A tryptophan, the bulkiest of amino acids, sits among leucines, a histidine and a tyrosine in a helix of baculoviral IAP repeat-containing protein 5.1 from Cucujiformia. This protein was the target for a 64-residue minibinder.

Target sequence: MIVNSQPVHSNLNYFDQQQRRETFKKWVFKENQPCNADKMAEAGFIFTGSLRDPDSAACFFCNKHLDGWEAADDPWKEHLNHAKECDFAKMQVAQDNWTLAQWLDLHYKYQQIVIDKMYQEKRNAVTKMFNKLKRRADIY

Starting binder sequence: MTPEEMAKEIEELAKEVEAQNPDAQRIVADFIEEQKKWYTDPAEFAAFLPIFLRFMRNQARKAQ

In silico complex, binder last:
């Protein structure tokens, strides 16, 4: 029996805005444009692109993936418009300006997302196990 | 960050928060203890703690 007590925290370090900013080393837009790397990181995005796809990004919190960015885009507005349920996107202000209560609330909500993901992964594993067993047992 | 460094930073944060708001000190201490329980892997807790400390230190500077 595989017991996985380790939560999936692949995005934990991206609560740090500087860590998010460092992912945008090859971002398509310059710092004098609205959709610059600093503003992308501020709004919760990490770079997910490549040389072939230089404008792909995803929110570390809600995992929403967006591409096709335009230089004049406002990262905060685009985040909320495309992910209306993302509690990070709802903040609409830089995390340096959050209250302690806001920071704690978002961290709590992130842990809920991790719990939900762990639950779905366990459900999927059980489903795969029983589907494999049914095929071998030839039960219908 | 070593266990000794983490303990020192938590203690220093507790003093800073208590000086500004004693009620908030309890909330912060309880939160940190809950995060220790949540992050059963010590390496994950060690990754979490600097993030929270940086936020708290930035809040203290803005209150000046």
């Amino acid at each position: 029996m595989i017991v996985n007590s380790q939560p999936v925290h692949s995005n934990l370090n991206y609560f740090d805005q500087q860590q998010r900013r460092e992912t945008f080393k090859k971002w398509v837009f310059k710092e004098n444009q609205p959709c610059n790397a600093d503003k992308m990181a501020e709004a919760g995005f990490i770079f997910t692109g490549s040389l072939r796809d230089p404008d792909s990004a995803a929110c570390f919190f809600c995992n929403k993936h967006l591409d096709g960015w335009e230089a004049a885009d406002d990262p905060w507005k685009e985040h909320l418009n495309h992910a209306k349920e993302c509690d990070f996107a709802k903040m609409q202000v830089a995390q340096d300006n959050w209250t302690l209560a806001q920071w704690l609330d978002l961290h709590y909500k992130y842990q809920q997302i991790v719990i939900d993901k762990m639950y779905q992964e366990k459900r999927n594993a059980v489903t795969k196990m029983f589907n494999k067993l049914k095929r071998r047992a030839d039960i219908y | 960050m070593t266990p000794e460094e983490m303990a020192k930073e938590i203690e220093e944060l507790a003093k800073e928060v208590e000086a500004q708001n004693p009620d908030a000190q309890r909330i912060v201490a309880d939160f940190i203890e809950e995060q220790k329980k949540w992050y059963t892997d010590p390496a994950e807790f060690a990754a979490f703690l600097p993030i929270f400390l940086r936020f708290m230190r930035n809040q203290a500077r803005k209150a000046q």

All structures here were modeled, and every effect on binding was predicted from them, not measured. The starting binder, which could not be placed reliably on the target, was the first working design.

The first variant put lysine in place of the binder's loop residue Tyr39 and phenylalanine in place of Glu44 in helix 3. It was disfavored by the calculation. Neither it nor its parent had a dependable pose, so contacts could not explain the difference.

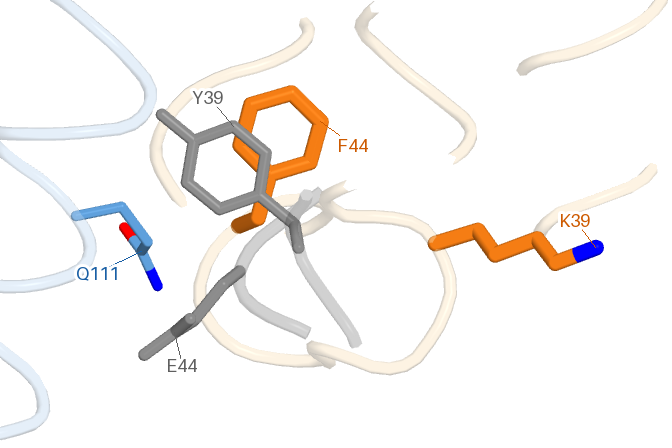
Lysine for Tyr39 and phenylalanine for Glu44 near target Gln111, with the old binder overlaid on the new pose, old side chains gray, new ones orange and target residues blue. These views use one predicted model apiece and draw its polar contacts as dashes; the description keeps to bonds found in a majority of the models.

Phenylalanine in place of Trp38 in helix 2, with serine in place of Arg54 in helix 3, was predicted to strengthen binding. A defined pose emerged in which Phe38 lay against target His9, Gln111 and Ile115, while Ser54 made no lasting contact. The smaller ring may have fitted this surface better, although removing a long, charged arginine could also have helped. Both substitutions entered the working design.

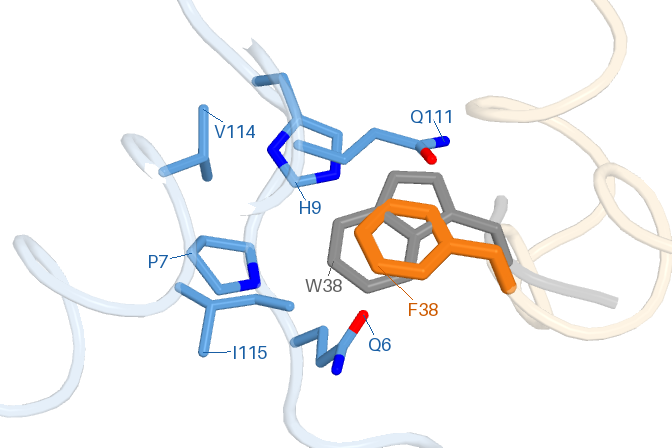
Phenylalanine for Trp38, with target His9, Gln111, Val114 and Ile115.

Threonine in place of Glu44 and methionine in place of Phe52, both in helix 3, were strongly disfavored by the calculation. Glu44 had touched target Val8, and Phe52 had rested on Leu100 and Trp103, but the variant could not be placed reliably. Flexible methionine may have been a poor replacement for a rigid ring on that hydrophobic patch.

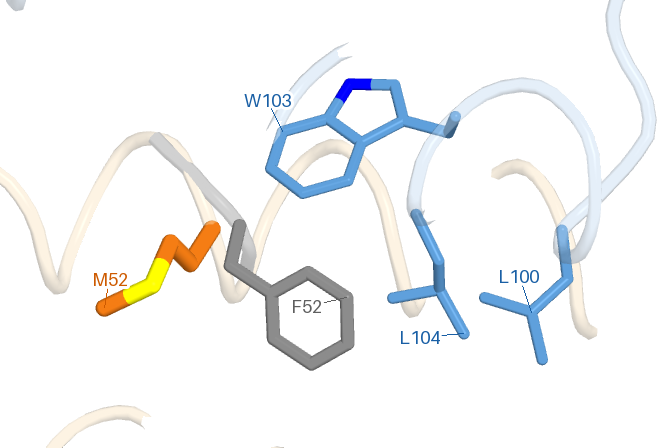
Methionine for Phe52, overlaid on the earlier pose beside target Leu100, Trp103 and Leu104.

Serine in place of Glu44 and arginine in place of Pro50 were favored by the calculation. Ser44 only grazed target Leu12, where glutamate had met Val8, and neither residue at position 50 held a steady contact. Elsewhere, binder Tyr39 gained packing against target His107, and binder Phe48 and Ile51 against Trp103. Proline interrupts helical hydrogen bonding, so removing it from within helix 3 may have seated its neighbors better. The pair was carried forward.

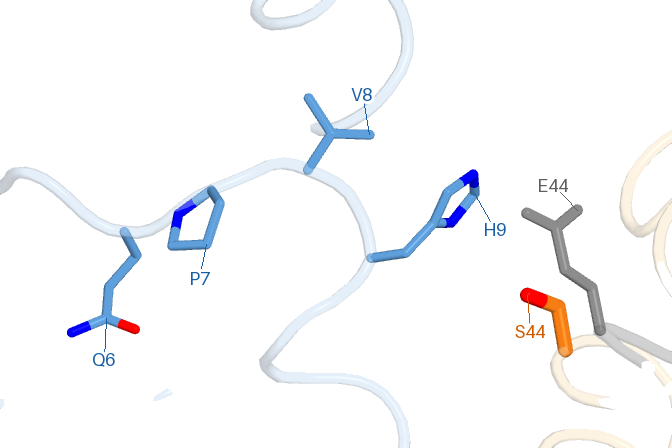
Serine for Glu44, with target Gln6, Pro7, Val8 and His9.

With proline in place of Ser44 and threonine in place of Ile51, binding was predicted to strengthen greatly. Pro44 settled against target His9, and position 51 exchanged Leu12 and Trp103 for Asn13 while keeping Phe15. Binder Tyr39 lost its packing on His107, but binder Asn21 and Val28 now lay against target Leu100, with Asn21 also hydrogen-bonding to its backbone. Proline is often well tolerated near the start of a helix, and small, partly polar threonine plausibly suited a spot between an amide and a ring. Their separate contributions were unknown, and both joined the working design.

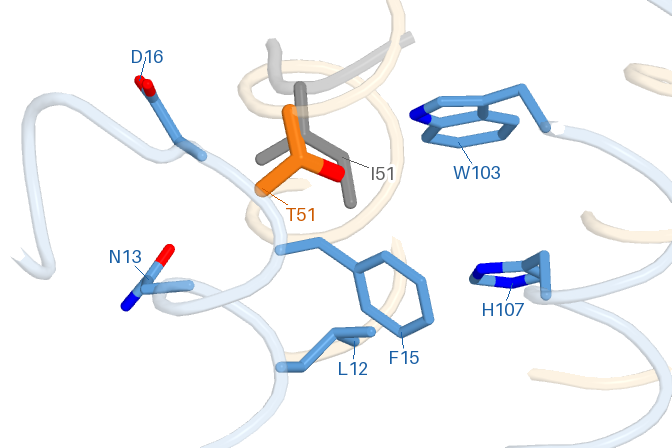
Threonine for Ile51, with target Leu12, Asn13, Phe15 and Trp103.

Asparagine in place of both the loop residue Asp41 and Pro44 was predicted to weaken binding. The new amides formed hydrogen bonds, Asn41 to the backbone of target Gln6, and Asn44 to Gln6 and the backbones of Pro7 and His9. However, binder Asn21 and Val28 left target Leu100. New bonds near the target's amino terminus apparently did not repay that loss.

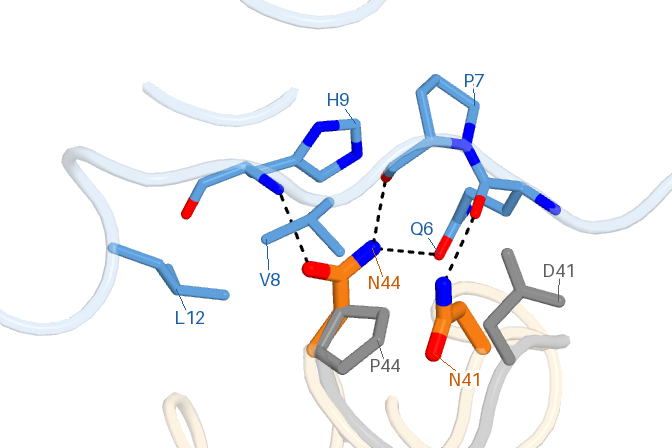
Asparagines for Asp41 and Pro44, with target Gln6, Pro7, Val8 and His9.

Glutamate in place of Pro44, combined with phenylalanine in place of Thr51, was heavily disfavored by the calculation. No trustworthy pose remained. A phenyl ring may have been too large for threonine's place beside target Asn13 and Phe15, but the proline that met His9 had been removed as well.

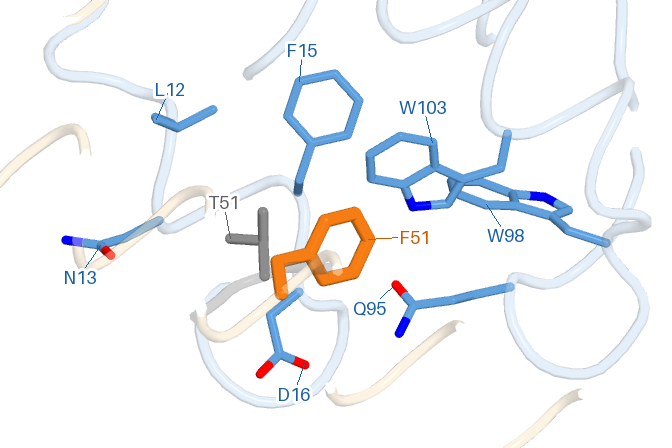
Phenylalanine for Thr51, with target Asn13, Phe15, Trp98 and Trp103.

Tyrosine in place of Phe48 and methionine in place of Phe52 were predicted to weaken binding sharply. Position 48 in helix 3 kept target His107 but traded Trp103 for Leu12 and Gln111. Position 52 kept Trp103 but lost Leu100 and Leu104. Binder Val28 also left Leu100, while binder Phe31 lost its packing and Tyr39 its hydrogen bond at His107. Even these conservative substitutions seemed to disturb a closely fitted hydrophobic core.

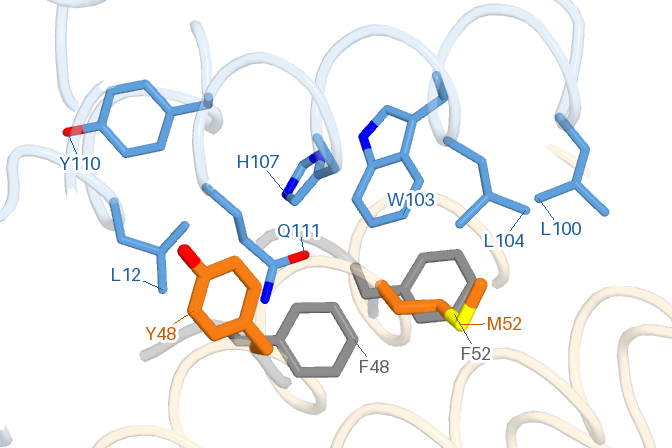
Tyrosine for Phe48 and methionine for Phe52, with target Leu100, Trp103, Leu104 and His107.

The next variant carried leucine in place of Arg50 and valine in place of Phe55 in helix 3, and the calculation strongly disfavored it. In the working design, Arg50 by now hydrogen-bonded to target Asn13; leucine could not, and merely brushed Asp16. Val55 still reached target Leu100 and Trp103, but the binder shifted, and its Asn21 and Val28 lost Leu100. Either the missing bond or the smaller, branched valine could have been responsible.

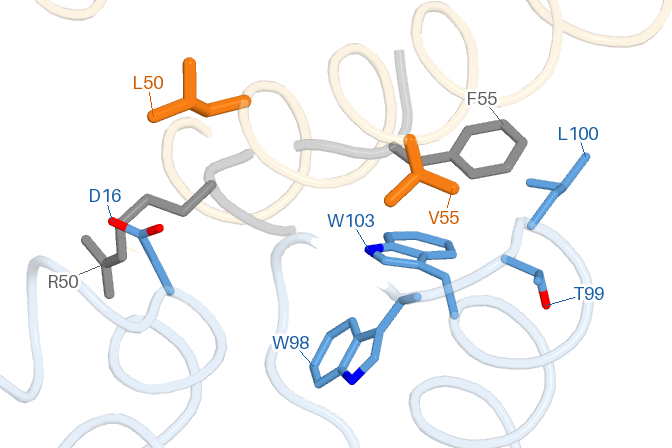
Leucine for Arg50 and valine for Phe55 near target Asp16, Leu100 and Trp103, with the old binder overlaid on the new pose.

Aspartate in place of Ala24 in helix 2 and isoleucine in place of Pro44 were predicted to weaken binding. Isoleucine preserved the contact with target His9. Aspartate lost alanine's light touch on target Leu100, and binder Asn21 and Val28 lost that leucine too. A charge beside a hydrophobic patch is costly to shield from water, which may explain the retreat.

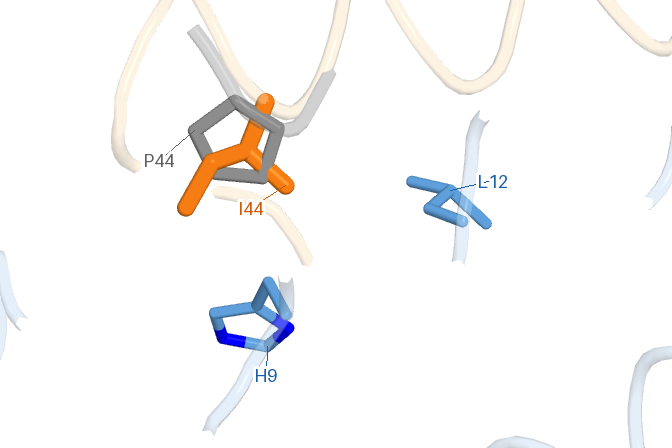
Isoleucine for Pro44, with target His9 and Leu12.

Arginine in place of Gln35 in helix 2 and phenylalanine in place of Arg50 were disfavored by a wide margin in the calculation. Gln35 had hydrogen-bonded to target His107 and Gln111, and Arg50 to Asn13, whereas the variant had no settled position. Arginine's side chain cannot accept hydrogen bonds as glutamine's does, and phenylalanine has no polar group, so both sites probably lost a suitable partner.

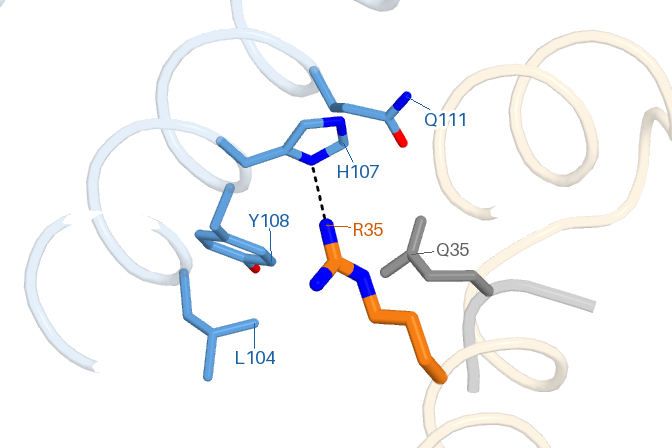
Arginine for Gln35, with target Leu104, His107, Tyr108 and Gln111.

With leucine in place of Phe52 and arginine in place of Ser54, predicted binding weakened greatly. Arg54 replaced serine's hydrogen bond to target Asp16 with a salt bridge. Leu52, however, kept Trp103 without reaching Leu100 or Leu104. Binder Met56 gained Leu100 as Asn21 and Val28 lost it. An attractive charge pair apparently could not make up for poorer hydrophobic packing.

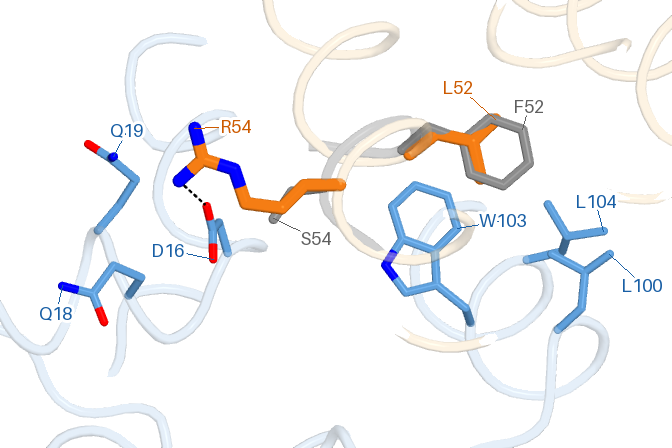
Leucine for Phe52 and arginine for Ser54, with target Asp16, Leu100, Trp103 and Leu104.

Serine in place of Asp41 and leucine in place of Phe55 were strongly disfavored by the calculation. Position 41 had no stable contact before or after, and Leu55 still met target Leu100 and Trp103. Yet the pose moved, bringing binder Ile10 onto Leu100, Ala101 and Leu104 and taking Asn21 and Val28 off Leu100. Since valine at 55 had also accompanied a shift, the aromatic ring may have helped set the binder's orientation.

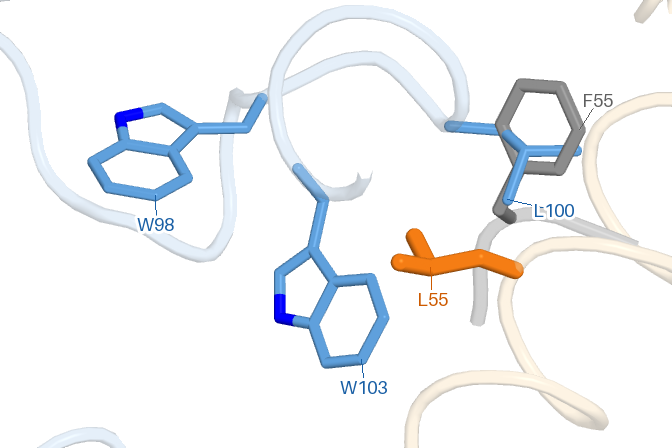
Leucine for Phe55 near target Trp98, Leu100 and Trp103, with the old binder overlaid on the new pose.

Glutamate in place of both Asp41 and Pro44 was predicted to weaken binding substantially. Glu41 found no steady partner, while Glu44 kept target His9 and added Val8. Binder Asn21 and Val28 again parted from Leu100, a loss that the local contacts did not explain.

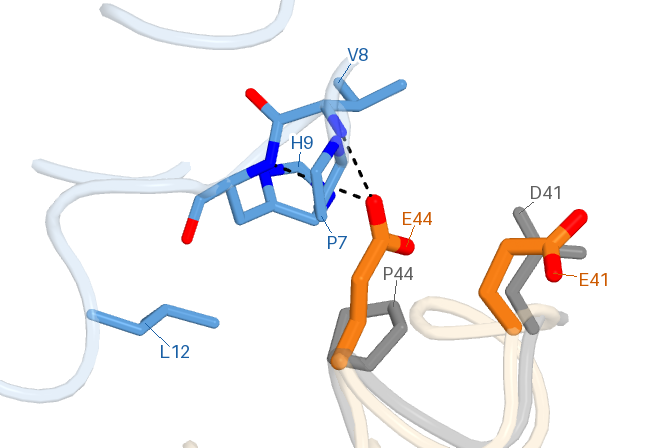
Glutamates for Asp41 and Pro44, with target Pro7, Val8, His9 and Leu12.

In helix 2, phenylalanine in place of Glu34 and tyrosine in place of Phe38 were heavily disfavored by the calculation. Glu34 had hydrogen-bonded to target Tyr108, and Phe38 had leaned on Gln111 and Ile115. The variant's placement was uncertain, perhaps because it removed that bond while adding bulk at both positions.

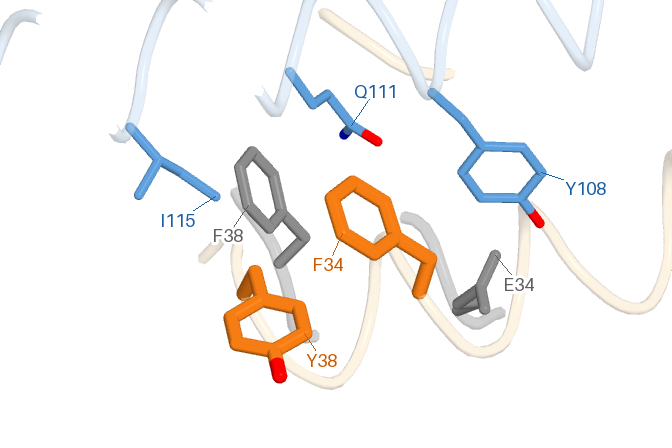
Phenylalanine for Glu34 and tyrosine for Phe38, overlaid on the earlier pose beside target Tyr108, Gln111 and Ile115.

Glutamine in place of Glu34 and leucine in place of Phe38 were predicted to weaken binding greatly. Gln34 did not maintain the bond to target Tyr108, Leu38 did not hold Gln111 or Ile115, and binder Asn21 and Val28 lost Leu100. A neutral amide is a weaker acceptor than a carboxylate, and leucine has less reach than phenylalanine, so either could have loosened helix 2.

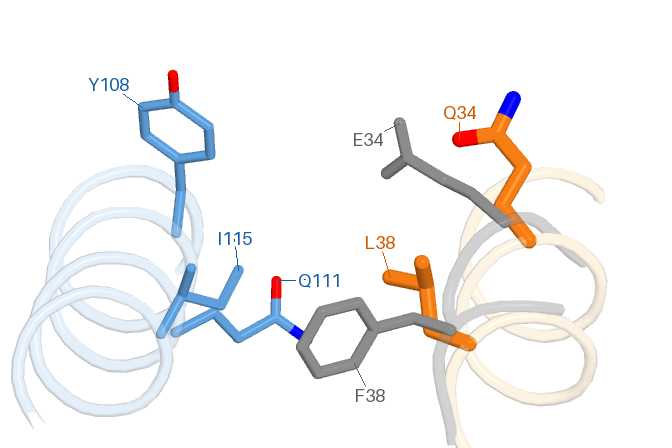
Glutamine for Glu34 and leucine for Phe38, with target Tyr108, Gln111 and Ile115.

Another variant had isoleucine in place of Arg50 and valine in place of Thr51, and the calculation disfavored it strongly. Both positions lost target Asn13: Ile50 had no regular partner, and Val51 lay against Phe15 and Trp103. Binder Met56 took over from Asn21 and Val28 at Leu100. Valine nearly matches threonine in shape, suggesting that polarity mattered along this stretch.

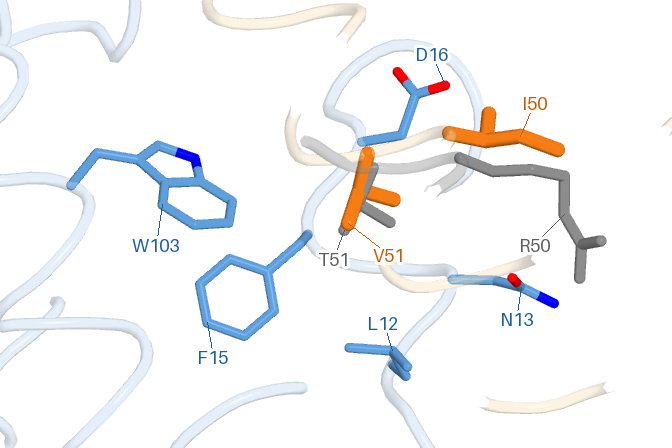
Isoleucine for Arg50 and valine for Thr51, with target Asn13, Phe15 and Trp103.

Tryptophan in place of Phe38 and glutamate in place of Pro44 were predicted to weaken binding severely. These starting residues replaced side chains that had met target Gln111, Ile115 and His9, and the pose became unreliable. The larger ring may have crowded the site, although both earlier variants that restored Glu44 had also fared badly.

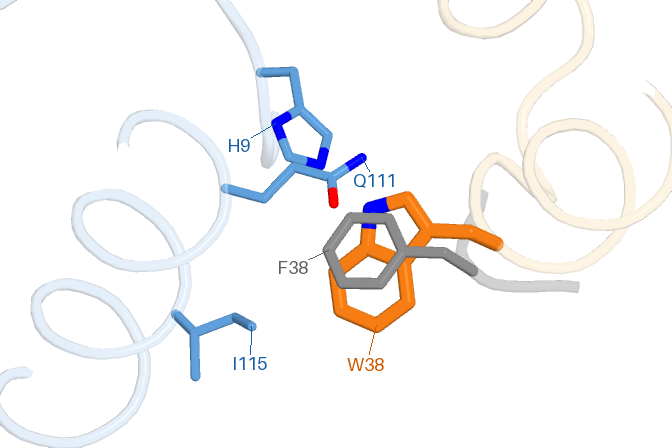
Tryptophan for Phe38, with target His9, Gln111 and Ile115.

The best design overall was therefore the fifth variant, which carried Phe38, Pro44, Arg50, Thr51 and Ser54. It had a confidently modeled interface and was predicted to bind far more strongly than the starting binder.

Final binder sequence: MTPEEMAKEIEELAKEVEAQNPDAQRIVADFIEEQKKFYTDPAPFAAFLRTFLSFMRNQARKAQ

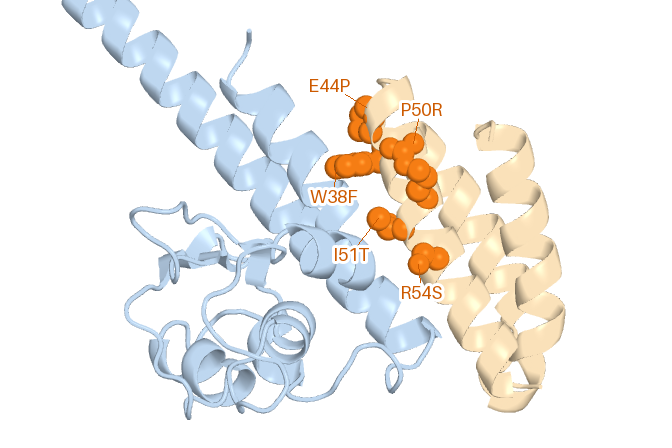
The whole final complex, with the target pale blue, the binder pale orange and side chains that differ from the start as orange spheres.

Because substitutions came in pairs, the preferences of single positions remained inferences. The predictions favored an aromatic core, with binder Phe31, Phe48, Phe52 and Phe55 surrounding target Trp103 and together covering Leu100, Leu104 and His107. They also favored keeping binder Asn21 and Val28 on Leu100, phenylalanine at 38 against Gln111 and Ile115, and proline at 44 against His9.

Around that core, the favored binder residues were polar: Glu34 for target Tyr108, Gln35 and Tyr39 for His107 and Gln111, Arg50 and a small Thr51 for Asn13, and Ser54 for Asp16. Binder Asn58, Gln59 and Lys62, never varied, added hydrogen bonds to the target loop at Asp96 and Trp98. The predictions argued against replacing the interface phenylalanines, making the polar rim hydrophobic, placing a charge beside Leu100, or accepting new peripheral bonds at the expense of packing on that leucine.